Scientist: A tryptophan sits on a helix in the site we're discussing, on a bacterial SWIB domain-containing protein. The target sequence is: MAKENSAFMKPLKVSPELAAIVGAGPMPRSEVVKKLWMYIKGDEYENDAGKKGSDLRKGPTLQDSKNKRNINADEALKKVFDGKAVVNMFEMTKLVSKHLS

The binder is a nanobody, with both chains numbered sequentially, and starts as: QVQLQESGGGLVQAGGSLRLSCAASGSTSYIEYMGWYRQAPGKQRELVAHSPLDYFKIYADSVKGRFTISRDNAKNTVYLQMNSLKPEDTAVYYCNAIALFSPDDAYEYWGQGTQVTVSS

Predicted complex (target, then binder):
């Protein structure tokens, strides 16, 4: 049995900017990443029961249609992305970490 | 440090299937994202399928419905089941991982690649 990564389970404080995306903390990083992807996918999100549409954001996916690695930020997400309009998944991982403590 | 080892590539006829595997070794405890990219000759590397925290499946439009990504977190391994293969799927397929060792300490890793060739 592989060990659970306890760093992903430690509840973290969520900045006001990130909370506008994922909700107020504290919450574990794993939950932050889950809610972030629910927000990003928007209308394309589908839960385990097959229900389509995110409760966190209504609208088309923020993933770039030609390169799904890239995220096209809306106004709220730009505040998490240091004002950048487009970031890739790796850049997003680093930027989001600045908003958790 | 993380090392990624792909396997399962090869030559297959159009309409056939292959299953790619990628095993992560080393400091694997903090891998958040694992998935697959591909690069055909003369083209840029493109995302094929990715799996953030094994909660989501991300697919390029060109492979959706034909390819299935899965993860075995106990083995730190990601798989790509490729069905109904087409010649345009011919590429080197690269495993990719993103790990976060601390809030300031994120890294992206790439495998060496495995060739997939689909003949008509």
């Amino acid at each position: 049995m592989a060990k659970e990564n306890s760093a992903f389970m430690k509840p973290l404080k969520v900045s006001p900017e990130l909370a506008a995306i994922v909700g107020a903390g504290p919450m574990p990083r794993s939950e932050v990443v889950k809610k972030l992807w629910m927000y990003i996918k928007g209308d394309e999100y589908e839960n385990d029961a097959g229900k389509k549409g995110s409760d966190l954001r209504k609208g088309p996916t923020l993933q770039d249609s030609k390169n799904k690695r890239n995220i096209n930020a809306d106004e709220a997400l730009k505040k998490v992305f240091d004002g950048k309009a487009v970031v890739n998944m790796f850049e997003m991982t680093k930027l989001v970490s600045k908003h958790l403590s | 440090q993380v090392q990624l080892q792909e396997s399962g590539g090869g030559l297959v006829q159009a309409g056939g299937s292959l299953r790619l595997s990628c095993a992560a070794s080393g400091s694997t405890s903090y891998i958040e994202y694992m998935g697959w990219y591909r690069q055909a000759p003369g083209k840029q590397r493109e995302l094929v399928a990715h799996s953030p925290l094994d909660y989501f499946k991300i697919y390029a439009d060109s492979v959706k419905g034909r390819f299935t990504i899965s993860r075995d977190n106990a083995k730190n391994t990601v798989y790509l089941q490729m069905n109904s293969l087409k010649p345009e799927d011919t590429a080197v397929y690269y495993c990719n991982a993103i790990a976060l060792f601390s809030p300031d300490d994120a890294y992206e890793y790439w495998g060496q690649g495995t060739q997939v060739t689909v003949s008509s």

Colleague: All structures and outcomes here are computed predictions, with no binding measurements behind them.

Scientist: Were the binder to carry E108Q, how would it fare against the starting design?

Colleague: Likely far worse. In CDR3, E108 forms a salt bridge with target R69 and rests against target F90. Glutamine keeps the F90 contact but loses the bridge, and binder Y37 loses its hydrogen bond to R69. The negative charge appears important.

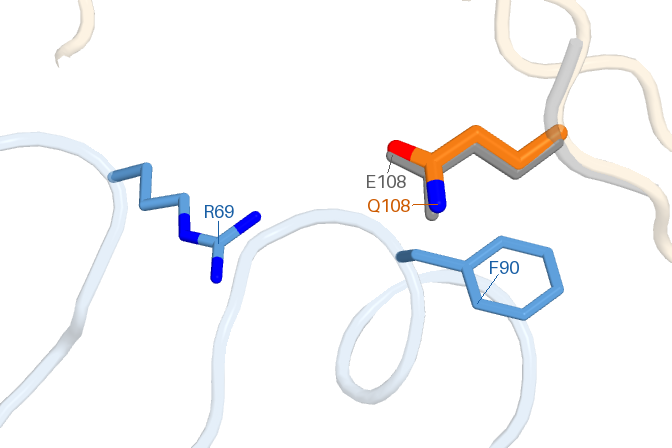
E108Q beside target R69 and F90, with the old side chain gray, the new one orange and target residues blue. Dashes in these pictures mark polar contacts in a single prediction; the text counts only contacts that most of the models share.

Scientist: Is F56T/L100E/E108D harmful or helpful?

Colleague: Very harmful, the predictions say. In CDR2, F56 lies against target K34, W37, M38, K41 and Y45, while threonine reaches only W37. In CDR3, E100 gains a salt bridge to target R29, but the shortened D108 loses the one to target R69. The blame can't be apportioned.

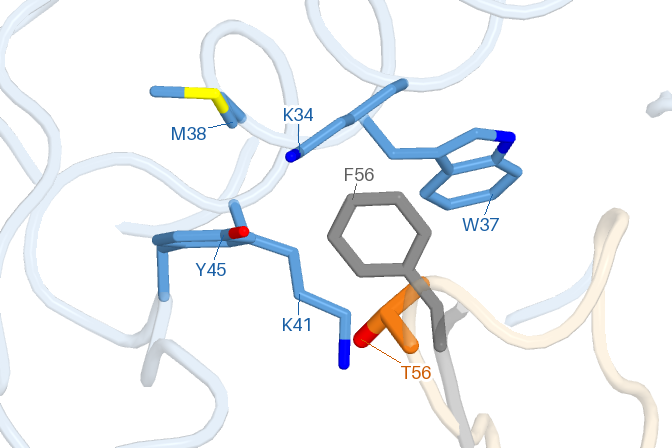
F56T with target K34, W37, M38, K41 and Y45.

Scientist: Verdict on H50K/F56L/L100Q?

Colleague: Predicted to be highly detrimental. The original side chains touch target M89, the W37 patch and R29, respectively. The variant can't be placed reliably, so there are no new contacts to interpret.

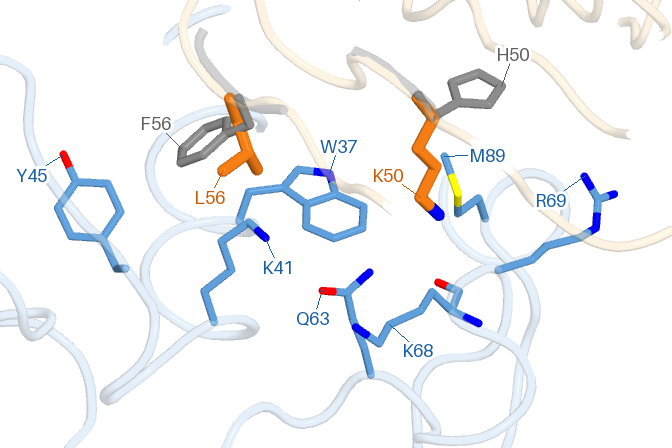
F56L and H50K overlaid on the earlier pose, near target W37, Y45 and M89.

Scientist: Does Y30F weaken binding?

Colleague: No, predicted binding looks unaffected. In CDR1, Y30 leans on target N5 and A7, while phenylalanine only grazes that area. The hydroxyl seems dispensable, and the starting design remains the running best.

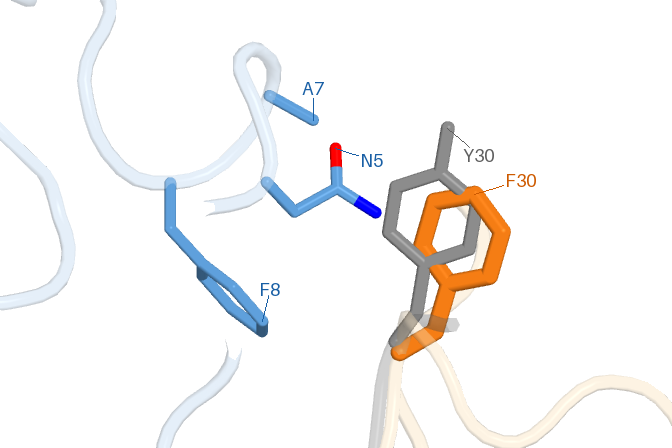
Y30F with target N5, A7 and F8.

Scientist: Does Y30K/I31E/F56R improve binding, or is it a liability?

Colleague: It's a major liability as modelled. Charges replace two CDR1 residues near the target's N-terminus and the ring at 56, and no trustworthy pose emerges. Arginine may sit poorly near target K34 and K41, though its effect isn't isolated.

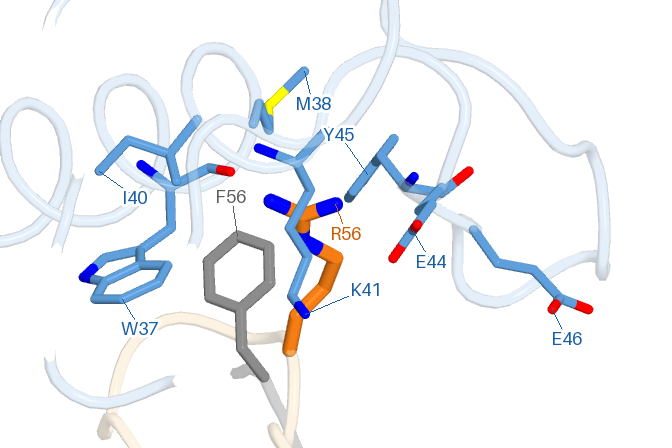
F56R overlaid on the earlier pose, near target W37, K41 and Y45.

Scientist: How's binding affected by F56N?

Colleague: Very negatively, in the prediction. This replacement alone leaves the binder's placement uncertain. A small polar amide presumably can't cover target W37, Y45 and the nearby lysine stems as a phenyl ring does.

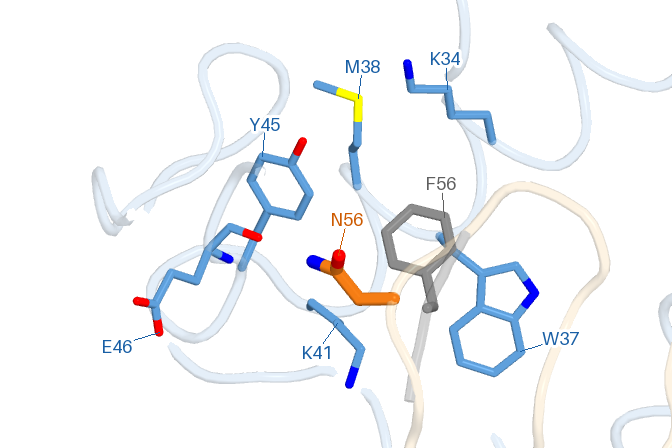
F56N overlaid on the earlier pose, near target K34, W37 and Y45.

Scientist: How would Y33L fare relative to the running best?

Colleague: Likely much worse. In CDR1, Y33 nestles against target V33, W37 and M89 and hydrogen-bonds to W37. Leucine merely brushes target T93, and binder P52 also loses contact with W37. The spot seems to need tyrosine's reach, its hydroxyl, or both.

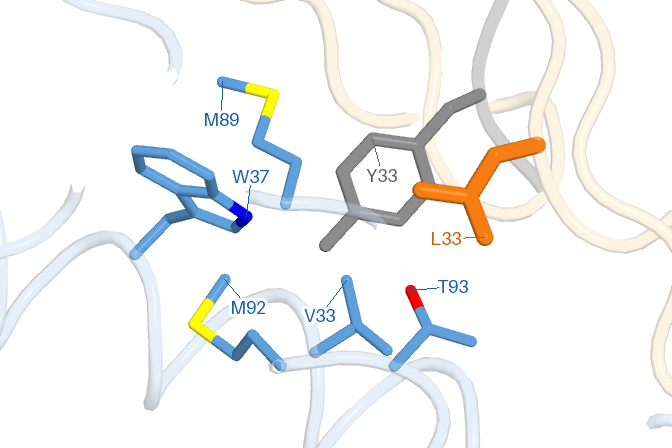
Y33L with target V33, W37, M89 and T93.

Scientist: Would Y33N/L53H/F56K harm or help?

Colleague: It's expected to harm greatly. Both rings that meet target W37 go, along with the leucine against target S30 and V33. No dependable pose results, plausibly because so much nonpolar surface turns polar.

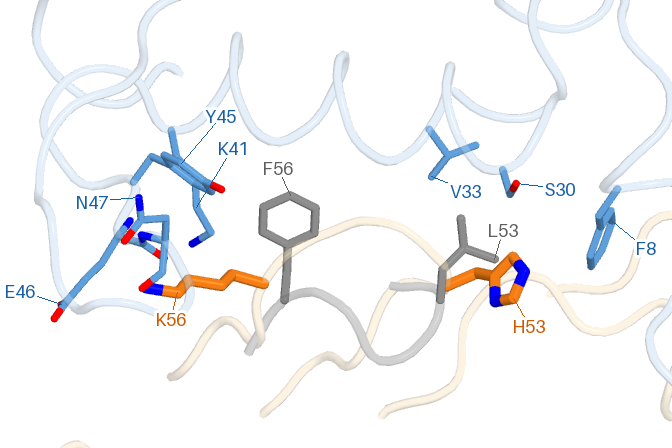
F56K and L53H overlaid on the earlier pose, near target S30, V33, K41 and Y45.

Scientist: Your verdict on Y30F/E32D/Y59W?

Colleague: Strongly detrimental, as computed, with the pose unresolved. Y30F is neutral alone, so suspicion falls on the others or the combination. Shortening binder E32 may strain its salt bridge to target R29, while tryptophan adds bulk where binder Y59 skims target K68.

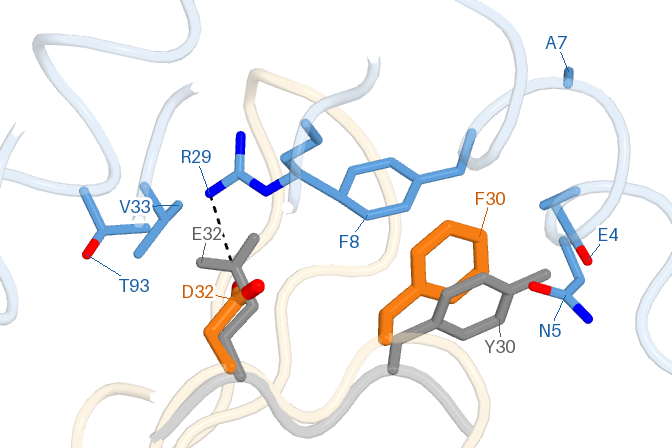
E32D and Y30F with target N5, F8 and R29.

Scientist: Does P52I weaken binding?

Colleague: No, it's predicted to strengthen it, and this becomes the running best. Both proline and isoleucine at this CDR2 position touch target W37, but the branched side chain may fit the ring better or let the loop relax. Among other shifts, binder L100 gains contact with target F8 and T93, while binder A106 loses its packing against target K94.

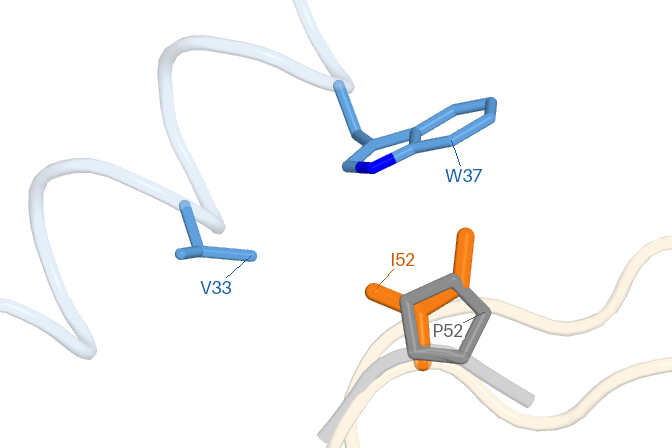
P52I with target V33 and W37.

Scientist: Is S102L/P103S/E108Y an improvement or a liability?

Colleague: A predicted liability. In CDR3, L102 gains packing against target A7 and F8, but position 103 loses its backbone hydrogen bond to target S97. Y108 keeps target F90 and gives up the salt bridge to R69, echoing E108Q, which may explain part of the decline.

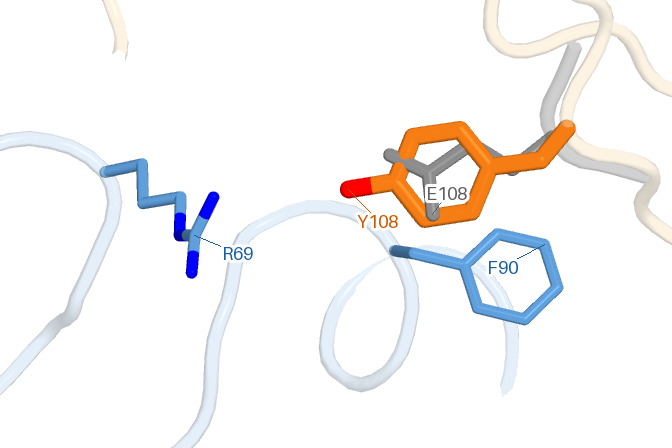
E108Y with target R69 and F90.

Scientist: How's binding affected by I58N/I98N/A106E?

Colleague: Very negatively, by prediction. Binder I58 touches target W37 and K68, and binder I98 covers target M89, F90 and T93, with A106 nearby in CDR3. Polar replacements probably suit those largely greasy surfaces poorly, but the new arrangement is too uncertain to tell.

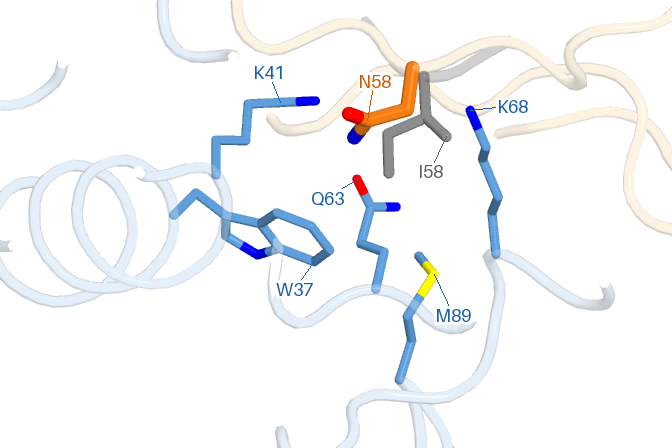
I58N overlaid on the earlier pose, near target W37 and K68.

Scientist: Were the binder to carry L100V/P103D/D104N, how would it fare?

Colleague: Likely better, and these join P52I in the running best. In CDR3, V100 keeps target R29 but releases F8 and T93, and D103 has no stable contact. N104 now supplies the backbone hydrogen bond to target S97 and also bonds to R29. That may outweigh the losses, though no replacement earns the credit alone.

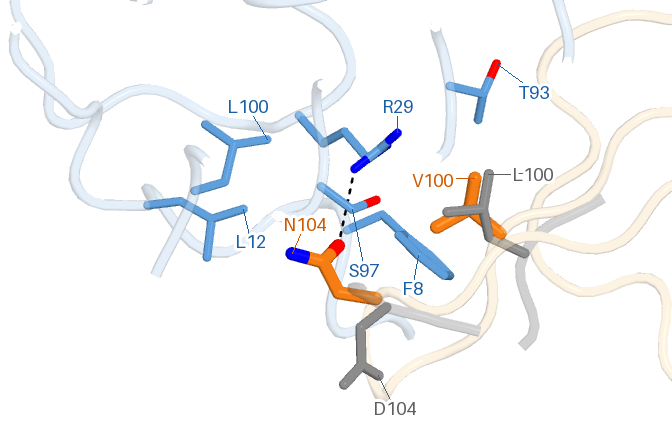
L100V and D104N with target F8, R29, T93 and S97.

Scientist: Is Y30S/I52V/A106V harmful or helpful?

Colleague: Neither, apparently, so the running best stands. In the model, binder S30 loosens the contact with target F8, V52 still meets target W37, and V106 adds packing against target F90. Small gains and losses may cancel.

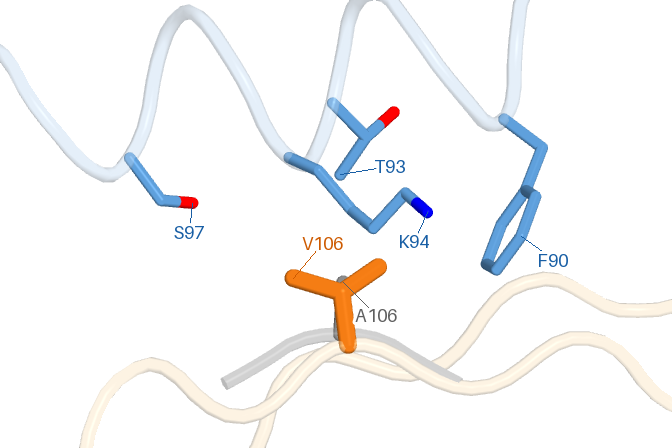
A106V with target F90, T93 and K94.

Scientist: Verdict on Y30V/I58T/N104L?

Colleague: Predicted neutral, so it isn't carried forward. Binder V30 still touches target F8, and T58 trades target W37 for hydrogen bonds to K41 and Q63. Binder L104 loses the bond to target R29, but keeps the backbone bond to S97 and meets the target's L100. Asparagine thus seems optional in this combination.

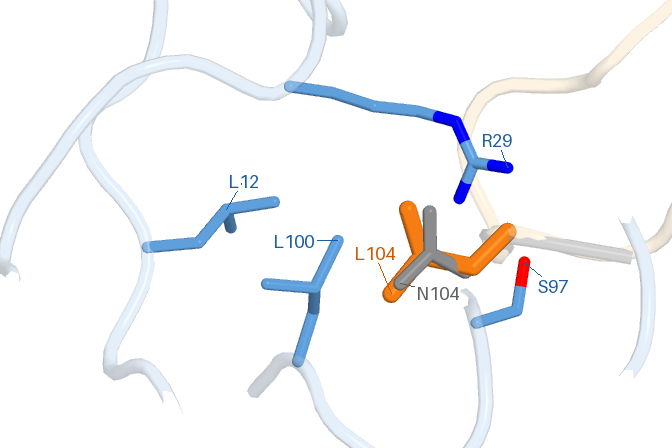
N104L with target R29, S97 and L100.

Scientist: Does S29P/N96R/F101L weaken binding?

Colleague: Yes, it's expected to. Binder P29 and L101 only graze target F8. Arginine replaces a CDR3 asparagine close to target R69, which loses its links to binder E108 and Y37. Repulsion or crowding is a plausible cause, though unproven with three replacements.

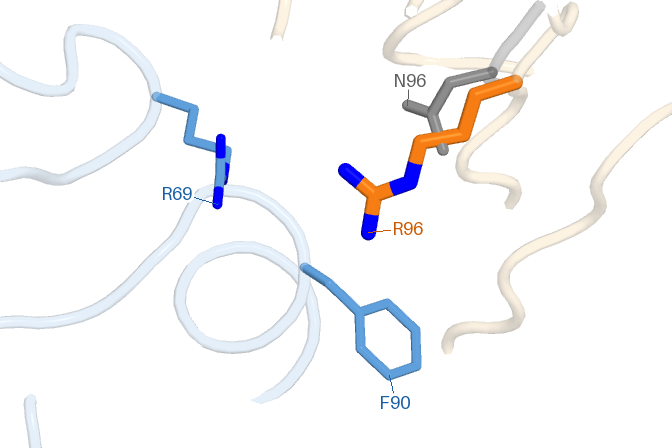
N96R with target R69 and F90.

Scientist: Which design is best overall?

Colleague: The one carrying P52I/L100V/P103D/D104N, predicted to be far better than the start, with a confidently modelled interface: QVQLQESGGGLVQAGGSLRLSCAASGSTSYIEYMGWYRQAPGKQRELVAHSILDYFKIYADSVKGRFTISRDNAKNTVYLQMNSLKPEDTAVYYCNAIAVFSDNDAYEYWGQGTQVTVSS

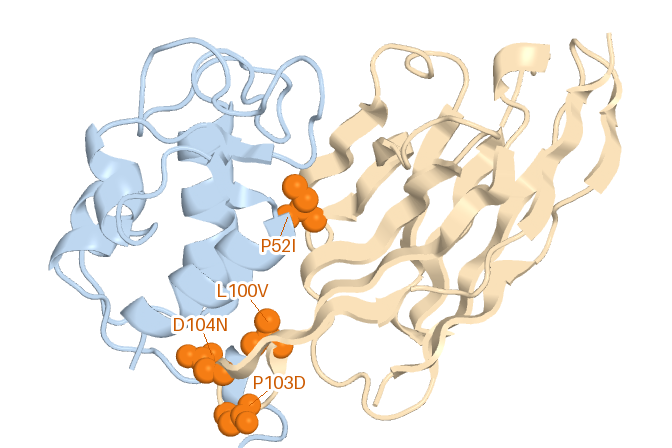
The final complex, with the target pale blue, the binder pale orange and side chains that differ from the start as orange spheres.

Scientist: What does this target want from a binder?

Colleague: The predictions favor surrounding target W37 with aromatics at binder 33 and 56 and a branched hydrophobic residue at 52. They also favor glutamate at binder 108, holding target R69 together with framework Y37. Single replacements support those choices.

With less certainty, since the evidence comes from combinations, they favor binder E32 paired with target R29, hydrophobic I98 against target M89 and F90, and a CDR3 that hydrogen-bonds to target S97, as N104 does. Binder position 30 tolerates several side chains. They argue against giving up the rings at binder 33 or 56, neutralizing or shortening E108, and probably adding positive charge near target R69.